# Mutational analysis of a minibinder against a bacterial CENP-V/GFA domain-containing protein

Target sequence, possibly one domain of the protein: MAGFTGGCLCKAVTYKSNADPLMILNCHCENCRRLTGSVFGTNLFVPENQLQFDGEVTTFRHKADSGNSMTRQFCTKCGTQLFGKSSGRHSVVSVRAGTVDDLNIIKPNMNVFTDSMVPSTPLDPNLPSATKMPPKLPGAN

Starting 67-residue minibinder: GEEDDEDVTERFKRLTAKLQRLARRVLRKSGGSKKNSKFLRQKVQQALYYWLMYEMDAEEMFEAFLQ

This is the structural model for those sequences.
């Protein structure tokens, strides 16, 4: 069956995705570190229209380093961070990997924003990395 | 983008299959080594990442990585 479920620590918020993750990214950016209180954040990305949740979330809005508006959603009762979305590209939403019920699906594709990583963080050498900026496209001038 | 009349999942799957075909073609031309296979799989993932998060042309990104 495609998809996955999860929820916050206190179980007041639960969610379901009808789609498998498009990508799963370890994000080492400062925002993800501060938002999670962890060395890095692991995020599952699904189409926004495939994710449904029940329960009350609190919303925090901020700007990413890219200049995009970011929306972060937390369980109002226990504070677990659950979802994020950007005003930016393709209509996708991120789900914090640690809130997923079936841990076996959490297989990251890449490490991203590694320029901002905690120096002592071990990285899987079999995973590709992106430092922060996309490379310049051939012929873009 | 603003004119998404096609499901993002289906677009992602189609791009993945296309990039995988390109990678297999490149691998055949390069002798099929295990090291090249791993490198090409990683570049497919990087191209998909830039398409998904930055709406960059995935085929152009993949080709650029081979330079």
């Amino acid at each position: 069956m495609a998809g996955f479920t999860g929820g916050c620590l206190c179980k007041a918020v639960t969610y379901k995705s009808n789609a498998d993750p498009l990508m799963i990214l370890n994000c080492h950016c400062e925002n993800c570190r501060r938002l999670t209180g962890s060395v890095f954040g692991t995020n599952l990305f699904v189409p926004e229209n495939q994710l449904q949740f029940d329960g009350e979330v609190t919303t925090f809005r901020h700007k990413a380093d890219s200049g995009n508006s970011m929306t972060r959603q937390f369980c109002t009762k226990c504070g677990t961070q659950l979802f994020g979305k950007s005003s930016g590209r393709h209509s996708v939403v991120s789900v914090r990997a640690g809130t997923v019920d079936d841990l076996n699906i959490i297989k990251p594709n890449m490490n991203v924003f590694t320029d901002s990583m905690v120096p002592s963080t071990p990285l899987d050498p079999n995973l590709p990395s992106a430092t922060k900026m996309p490379p310049k496209l051939p012929g873009a001038n | 983008g603003e004119e998404d009349d096609e499901d993002v999942t289906e677009r992602f799957k189609r791009l993945t299959a296309k990039l995988q075909r390109l990678a297999r073609r490149v691998l055949r031309k390069s002798g099929g080594s295990k090291k090249n296979s791993k490198f090409l799989r990683q570049k497919v993932q990087q191209a998909l990442y830039y398409w998904l998060m930055y709406e960059m042309d995935a085929e152009e990104m993949f080709e650029a990585f081979l330079q």

The site on this CENP-V/GFA protein combined hydrophobic strand residues, including Leu22, Met23, Leu25, Phe45, Val92 and Met110, with loops spanning Ser87–Ser91 and Pro125–Leu137. The three-helix binder met it mainly through helix 2. All structures and binding effects came from computation rather than measurement.

Each design was made from, and compared with, the parent sequence, meaning the best so far. Mutated residues belong to the binder, and their contact partners to the target.

## 1. Leu52→Gln and Met56→Ser

Leu52 in helix 2 had rested against target Met23, and Met56 in the following loop against Pro134 and Leu137. The mutations left the predicted hold far looser. The binder could not be placed reliably, so new contacts were unknown, but small or polar replacements probably suited these nonpolar partners poorly.

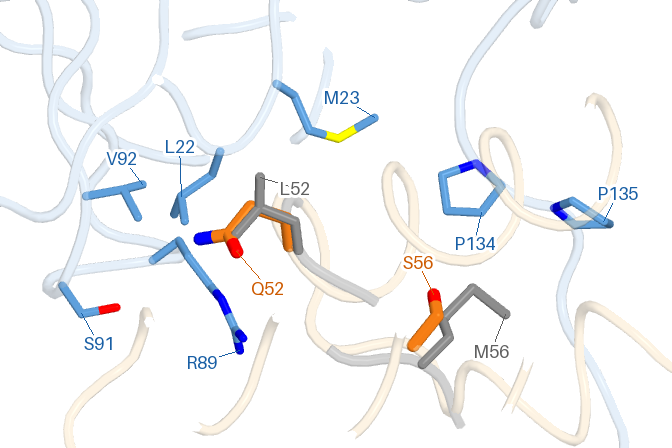
Leu52→Gln and Met56→Ser (old side chains gray, new orange), with target Met23, Val92 and Pro134 in blue. Only one of the repeated predictions is pictured each time, with dashes for its possible hydrogen bonds; the description keeps to bonds found in a majority of the models.

## 2. Phe12→Glu, Gln46→Met, Glu55→Trp and Met56→Tyr

Phe12 in helix 1 had covered target Leu22 and Met23, while Gln46 in helix 2 touched Met110 and Pro128 and hydrogen-bonded to the Ser129 backbone. In the loop, Glu55 grazed Arg89 and His90, and Met56 met Pro134 and Leu137. Relative to the parent sequence, the set lowered predicted affinity. Trp55 gained backbone hydrogen bonds and Tyr56 kept its partners, but Met46 lost the Ser129 bond and Glu12 only brushed Leu22. Replacing a ring with a charge beside hydrophobic residues was a plausible cost.

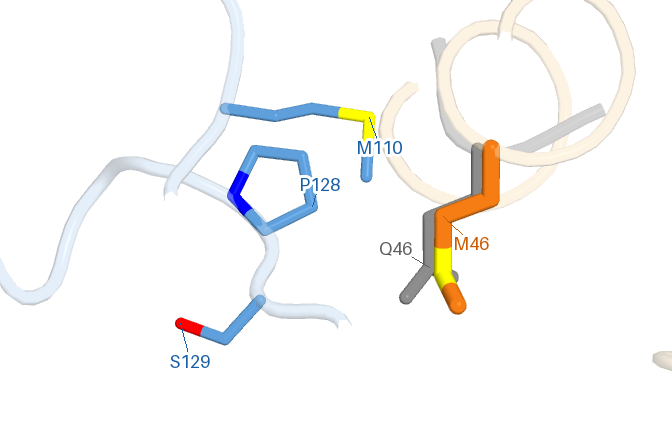
Gln46→Met with target Met110, Pro128 and Ser129.

## 3. Asp4→Gln, Lys38→Tyr and Gln45→Leu

Near the N-terminus, Asp4 had no lasting contact, whereas Lys38 and Gln45 in helix 2 hydrogen-bonded to target Asn126 and Asn109, respectively. These mutations left modelled binding about where it was. Both bonds disappeared, as did that of binder Gln42, and Leu45 settled against Pro128. These polar contacts apparently contributed little, or the new packing offset their loss.

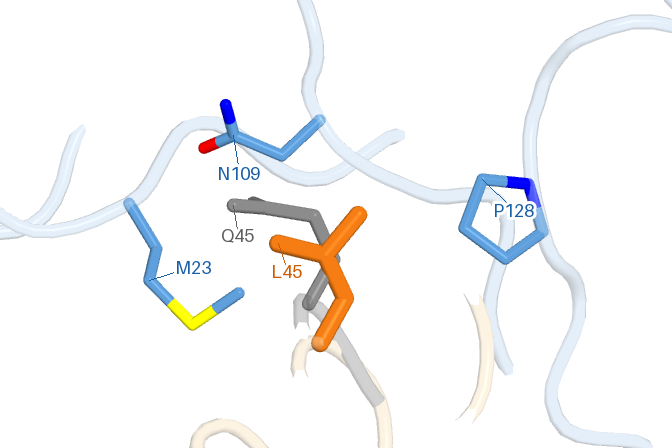
Gln45→Leu with target Met23, Asn109 and Pro128.

## 4. Glu55→Gln and Glu60→Ala

Glu55 had only skimmed target Arg89 and His90, and Glu60 in helix 3 lay against Leu137. For this pair, predicted binding was higher, and the design became the parent sequence. Gln55 packed against Arg89 and His90 and hydrogen-bonded to the Gly88 and Arg89 backbone, while Ala60 scarcely reached Leu137. Binder Leu52 also gained a main-chain bond to His90. An amide can donate hydrogen bonds where a carboxylate cannot, which may have helped, although neither mutation was tested alone.

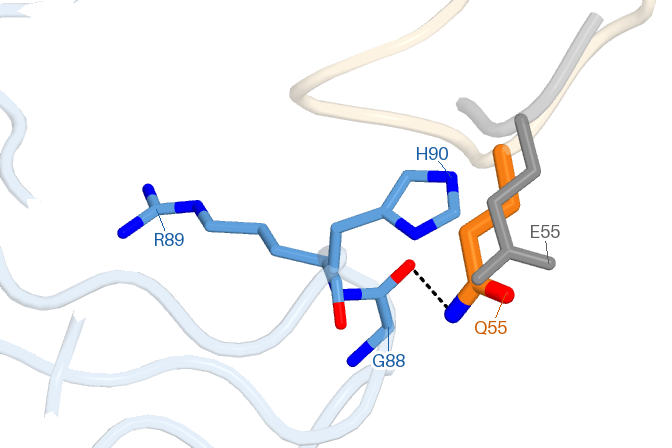
Glu55→Gln with target Gly88, Arg89 and His90.

## 5. Gln42→Ile and Leu48→Met

In helix 2, Gln42 had bonded to the backbone of target Asn126 and touched Pro128, while Leu48 grazed Met23. The mutations left the computed hold essentially unchanged. Ile42 kept only the Pro128 contact and Met48 remained marginal, again suggesting that the Asn126 bond was dispensable.

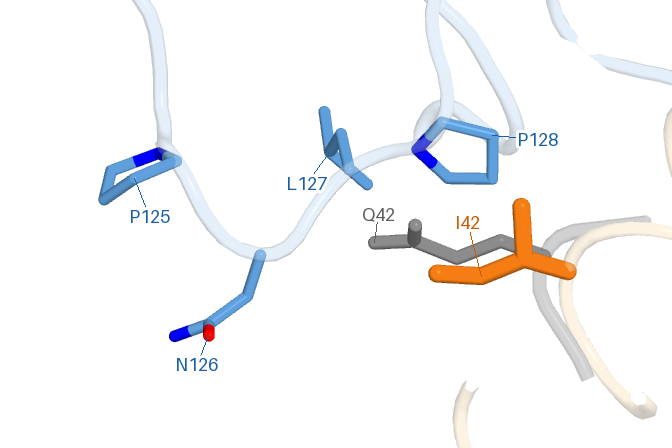
Gln42→Ile with target Pro125 through Pro128.

## 6. Tyr50→Val, Trp51→Thr, Tyr54→Trp and Gln55→Asn

Late in helix 2, Tyr50 had contacted target Pro134, Trp51 had bonded to His90, and Tyr54 had met Met133 and Pro134. Gln55 held the Gly88–His90 loop. Against the parent sequence, the set sharply lowered predicted affinity. No dependable binding geometry emerged, and removing the rings at 50 and 51 while shortening residue 55 may have stripped away too much support.

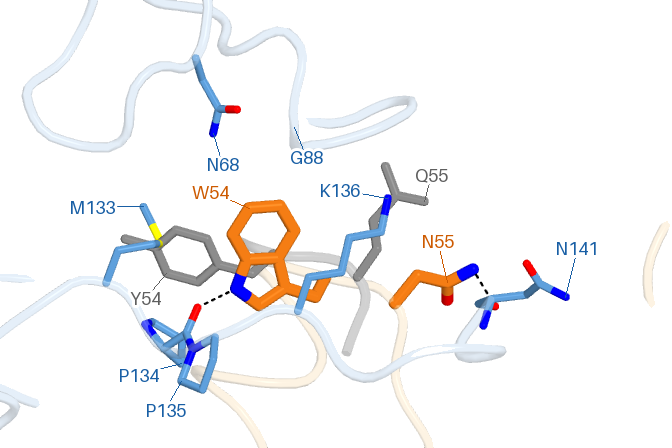
Tyr54→Trp and Gln55→Asn with target Gly88, Met133 and Pro134.

## 7. Phe12→Glu and Tyr54→His

Phe12 had lain across target Leu22 and Met23, and Tyr54 against Met133 and Pro134. Placed in the parent sequence, the pair shifted modelled binding very unfavorably. Glu12 retained only Leu22, and His54 merely brushed Gly88. Glu12 had now appeared in two weakened designs, which cast suspicion on a charge at this hydrophobic patch without isolating it.

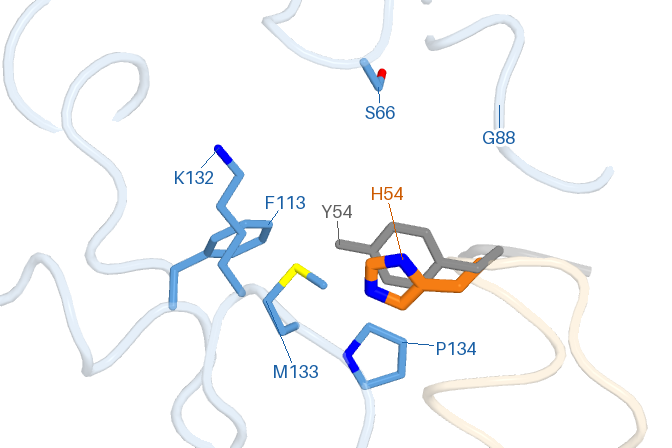
Tyr54→His with target Gly88, Phe113, Met133 and Pro134.

## 8. Asp4→Thr, Gln45→Met, Tyr54→Phe and Gln55→Glu

Asp4 had lacked a partner, and Gln45 lay loosely near target Met23, Asn109, Met110 and Pro128. Tyr54 touched Met133 and Pro134, and Gln55 bonded to Gly88 and Arg89. For this set, predicted binding was roughly steady. Met45 packed more closely, Phe54 added Phe113, and Glu55 bonded to the His90 backbone instead. Extra nonpolar contact may have balanced the loss of the amide.

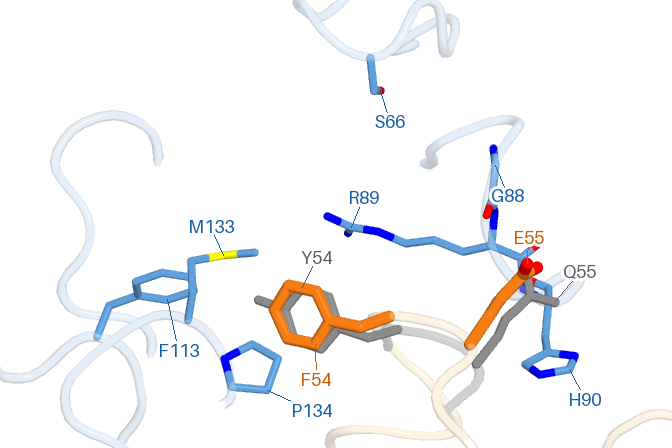
Gln55→Glu and Tyr54→Phe with target Arg89, His90, Phe113 and Met133.

## 9. Gln45→Arg, Gln46→Ile, Met53→Ile and Tyr54→Asn

Along helix 2, Gln45 had made glancing contacts, Gln46 had met target Met110, Pro128 and Ser129, Met53 had reached Leu25, Phe45 and Arg89, and Tyr54 had covered Met133 and Pro134. The mutations left the predicted hold looser. Arg45 gained packing and Ile46 kept its nonpolar partners, but Ile53 lost Leu25, Asn54 hardly touched the target, and binder Gln55 lost its Gly88 bond. Poorer filling at the helix end was a possible cause.

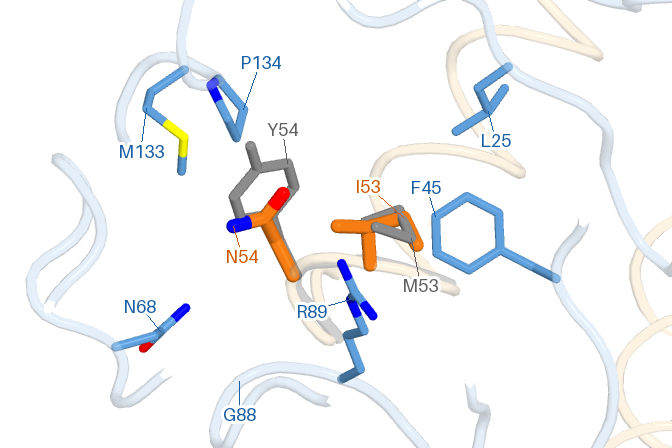
Met53→Ile and Tyr54→Asn with target Leu25, Phe45, Arg89 and Met133.

## 10. Thr9→Glu, Gln20→Glu and Gln46→Ile

In helix 1, Thr9 had touched target Leu22 and Gln20 had no stable partner. Gln46 lay against Met110 and Pro128 and bonded to Ser129. Together the mutations raised predicted affinity and were carried forward. Glu9 kept Leu22, Glu20 stayed free, and binder Val8 gained contact with Val92. Ile46 gave up the hydrogen bond but plausibly suited its nonpolar neighbors better, though the added charges could also have contributed.

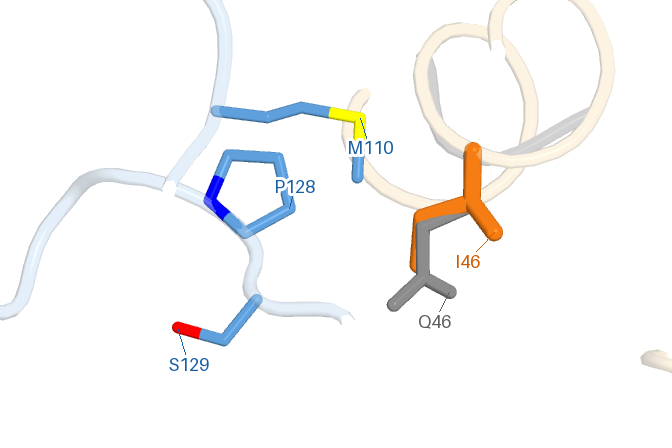
Gln46→Ile with target Met110, Pro128 and Ser129.

## 11. Arg11→Gln, Glu20→Arg and Lys38→Ala

Arg11 in helix 1 had grazed target His90, Glu20 lay outside the interface, and Lys38 bonded to Asn126. In the new parent sequence, these mutations left computed binding about where it was. Gln11 still grazed His90 and Arg20 found no partner. Ala38 lost Asn126 and binder Gln45 lost its Asn109 bond, further suggesting that these bonds mattered little.

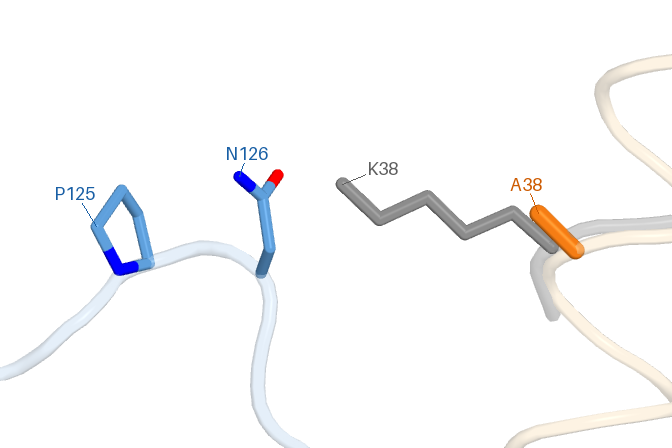
Lys38→Ala with target Pro125 and Asn126.

## 12. Gln42→Lys, Tyr54→His, Met61→Val and Phe65→Leu

Gln42 had engaged target Asn126 and Pro128, and Tyr54 Met133 and Pro134. In helix 3, Met61 touched Pro135 and Leu137, while Phe65 had no persistent contact. For this design, predicted binding was higher, making it the parent sequence. Lys42 bonded to the Pro125 backbone and lay along Asn126 and Pro128, perhaps aided by its longer reach. His54 and Leu65 made only faint contacts and Val61 kept just Leu137, so the contacts did not clearly explain the gain. The tolerance of His54 here further implicated Glu12 in design 7.

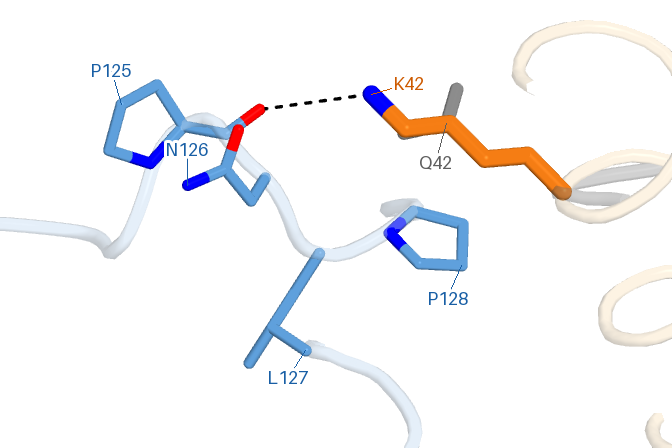
Gln42→Lys with target Pro125 through Pro128.

## 13. Arg11→Gln and Leu65→Gln

Arg11 had lightly touched target His90, and Leu65 Pro135. The pair left the expected hold much as it was. Gln11 stayed near His90 and Gln65 lost contact, while binder Tyr50 gained a bond to the Met133 backbone. Both mutated positions appeared peripheral.

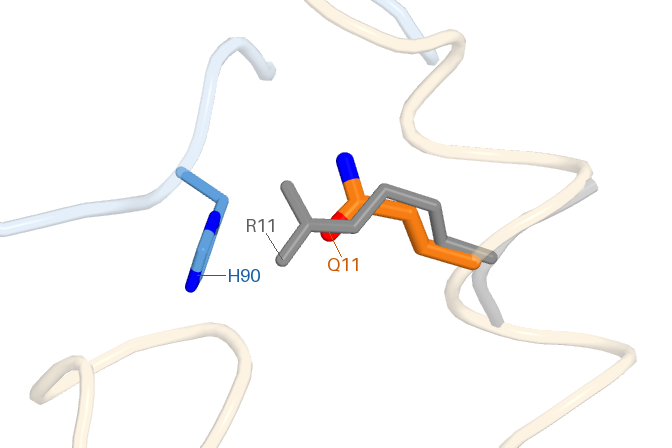
Arg11→Gln with target His90.

## 14. Val8→Phe, Leu52→Trp and Ala60→Trp

Val8 in helix 1 had nestled among target Leu22, Pro47 and Val92. Leu52 contacted Leu22, Met23 and Val92 and shared a main-chain bond with His90, and Ala60 met Leu137. Compared with the parent sequence, the mutations greatly lowered predicted affinity. Trp60 kept Leu137, but Phe8 lost Pro47, Trp52 shifted toward Leu25, Phe45 and Arg89, and both Trp52 and binder Trp51 lost their His90 bonds. The added bulk probably disrupted a close fit.

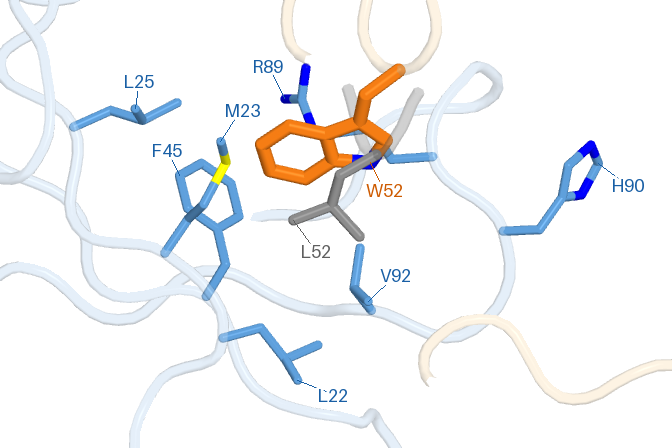
Leu52→Trp with target Met23, Leu25, Phe45, Arg89 and His90.

## 15. Val8→Glu and Lys42→Arg

Val8 had contacted target Leu22, Pro47 and Val92, and Lys42 the Pro125–Pro128 loop. The pair shifted modelled binding unfavorably. Arg42 added a bond to Asn126, and Glu8 bonded to His90 and Ser91 but left Leu22 and Val92. Binder Trp51 lost its His90 bond, and Leu52 its Val92 contact. The new hydrogen bonds apparently did not repay the disturbed packing.

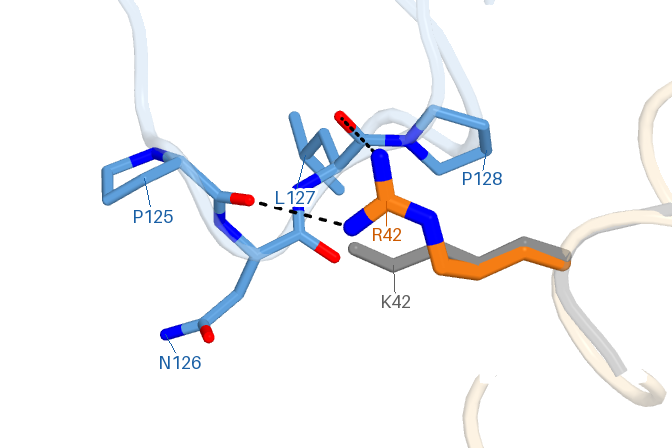
Lys42→Arg with target Pro125 through Pro128.

## 16. Tyr49→Phe and Gln55→Glu

Tyr49 in helix 2 had sat among target Met23, Leu25, Met110, Val112 and Ala130, while Gln55 bonded to the Ser87–Arg89 backbone. For this pair, computed binding was lower. Phe49 kept its partners and added Phe113, but Glu55 lost the backbone bonds, and binder Trp51 and Leu52 lost theirs to His90. The missing amide was a plausible cause, although design 8 had tolerated Glu55 in another context and the tyrosine hydroxyl may also have mattered.

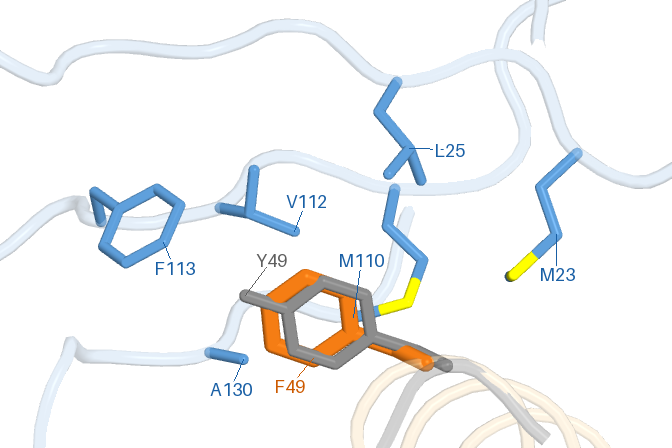
Tyr49→Phe with target Met23, Leu25, Met110, Val112 and Phe113.

## 17. Gln45→Tyr and Trp51→Gln

Gln45 had skimmed target Met23, Asn109, Met110 and Pro128, whereas Trp51 both leaned on and bonded to His90. The mutations left the predicted hold far looser. Tyr45 packed against Asn109 and Met110, but Gln51 made no lasting contact, binder Leu52 lost its His90 bond, and Val8 left Leu22 and Val92. The indole ring may have braced this whole region.

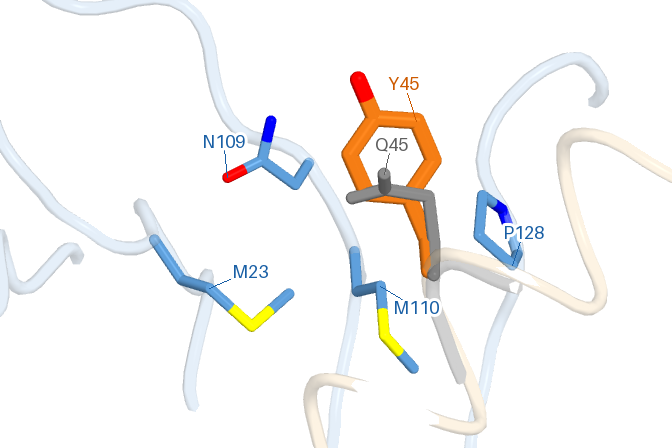
Gln45→Tyr with target Met23, Asn109, Met110 and Pro128.

## The resulting binder and the preferences of the site

Design 12 was the best overall, with a confidently modelled interface and far better predicted binding than the start. It combined the mutations of designs 4, 10 and 12.

Final sequence: GEEDDEDVEERFKRLTAKLERLARRVLRKSGGSKKNSKFLRKKVQIALYYWLMHQMDAEAVFEALLQ

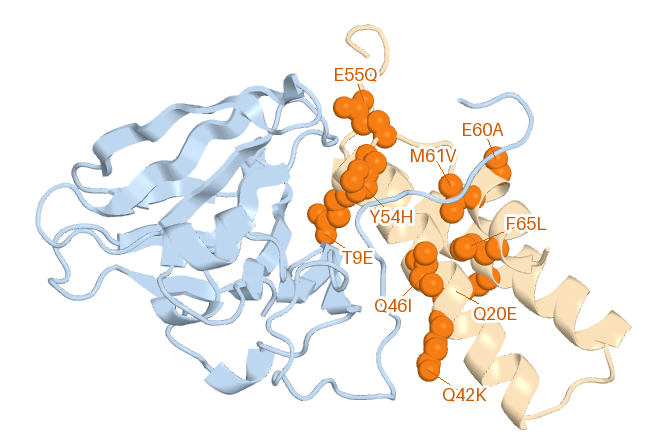
The final complex, with the target pale blue, the binder pale orange and side chains that differ from the start as orange spheres.

Because mutations always came in groups, preferences at single positions remained inferences. The predictions favored a hydrophobic binder face over the target's strands: compact Val8, aromatic Phe12 and Tyr49, and aliphatic Ile46, Leu52 and Met53. At the target's Ser87–His90 loop they favored the indole of Trp51 and a hydrogen-bond donor such as Gln55. Binder Tyr50, Met56, Ala60 and Val61 supplied nonpolar cover for target Pro134–Leu137, and Lys42 reached the Pro125 backbone.

Binder positions 4, 11, 20, 38, 45, 48 and 65 appeared tolerant, and position 54 accepted tyrosine, phenylalanine or histidine. The predictions disfavored designs with acidic residues at 8 or 12, no ring at 51, or a polar or oversized residue at 52. Extra hydrogen bonds did not appear to compensate for losing close hydrophobic packing around target Leu22, Met23 and Val92.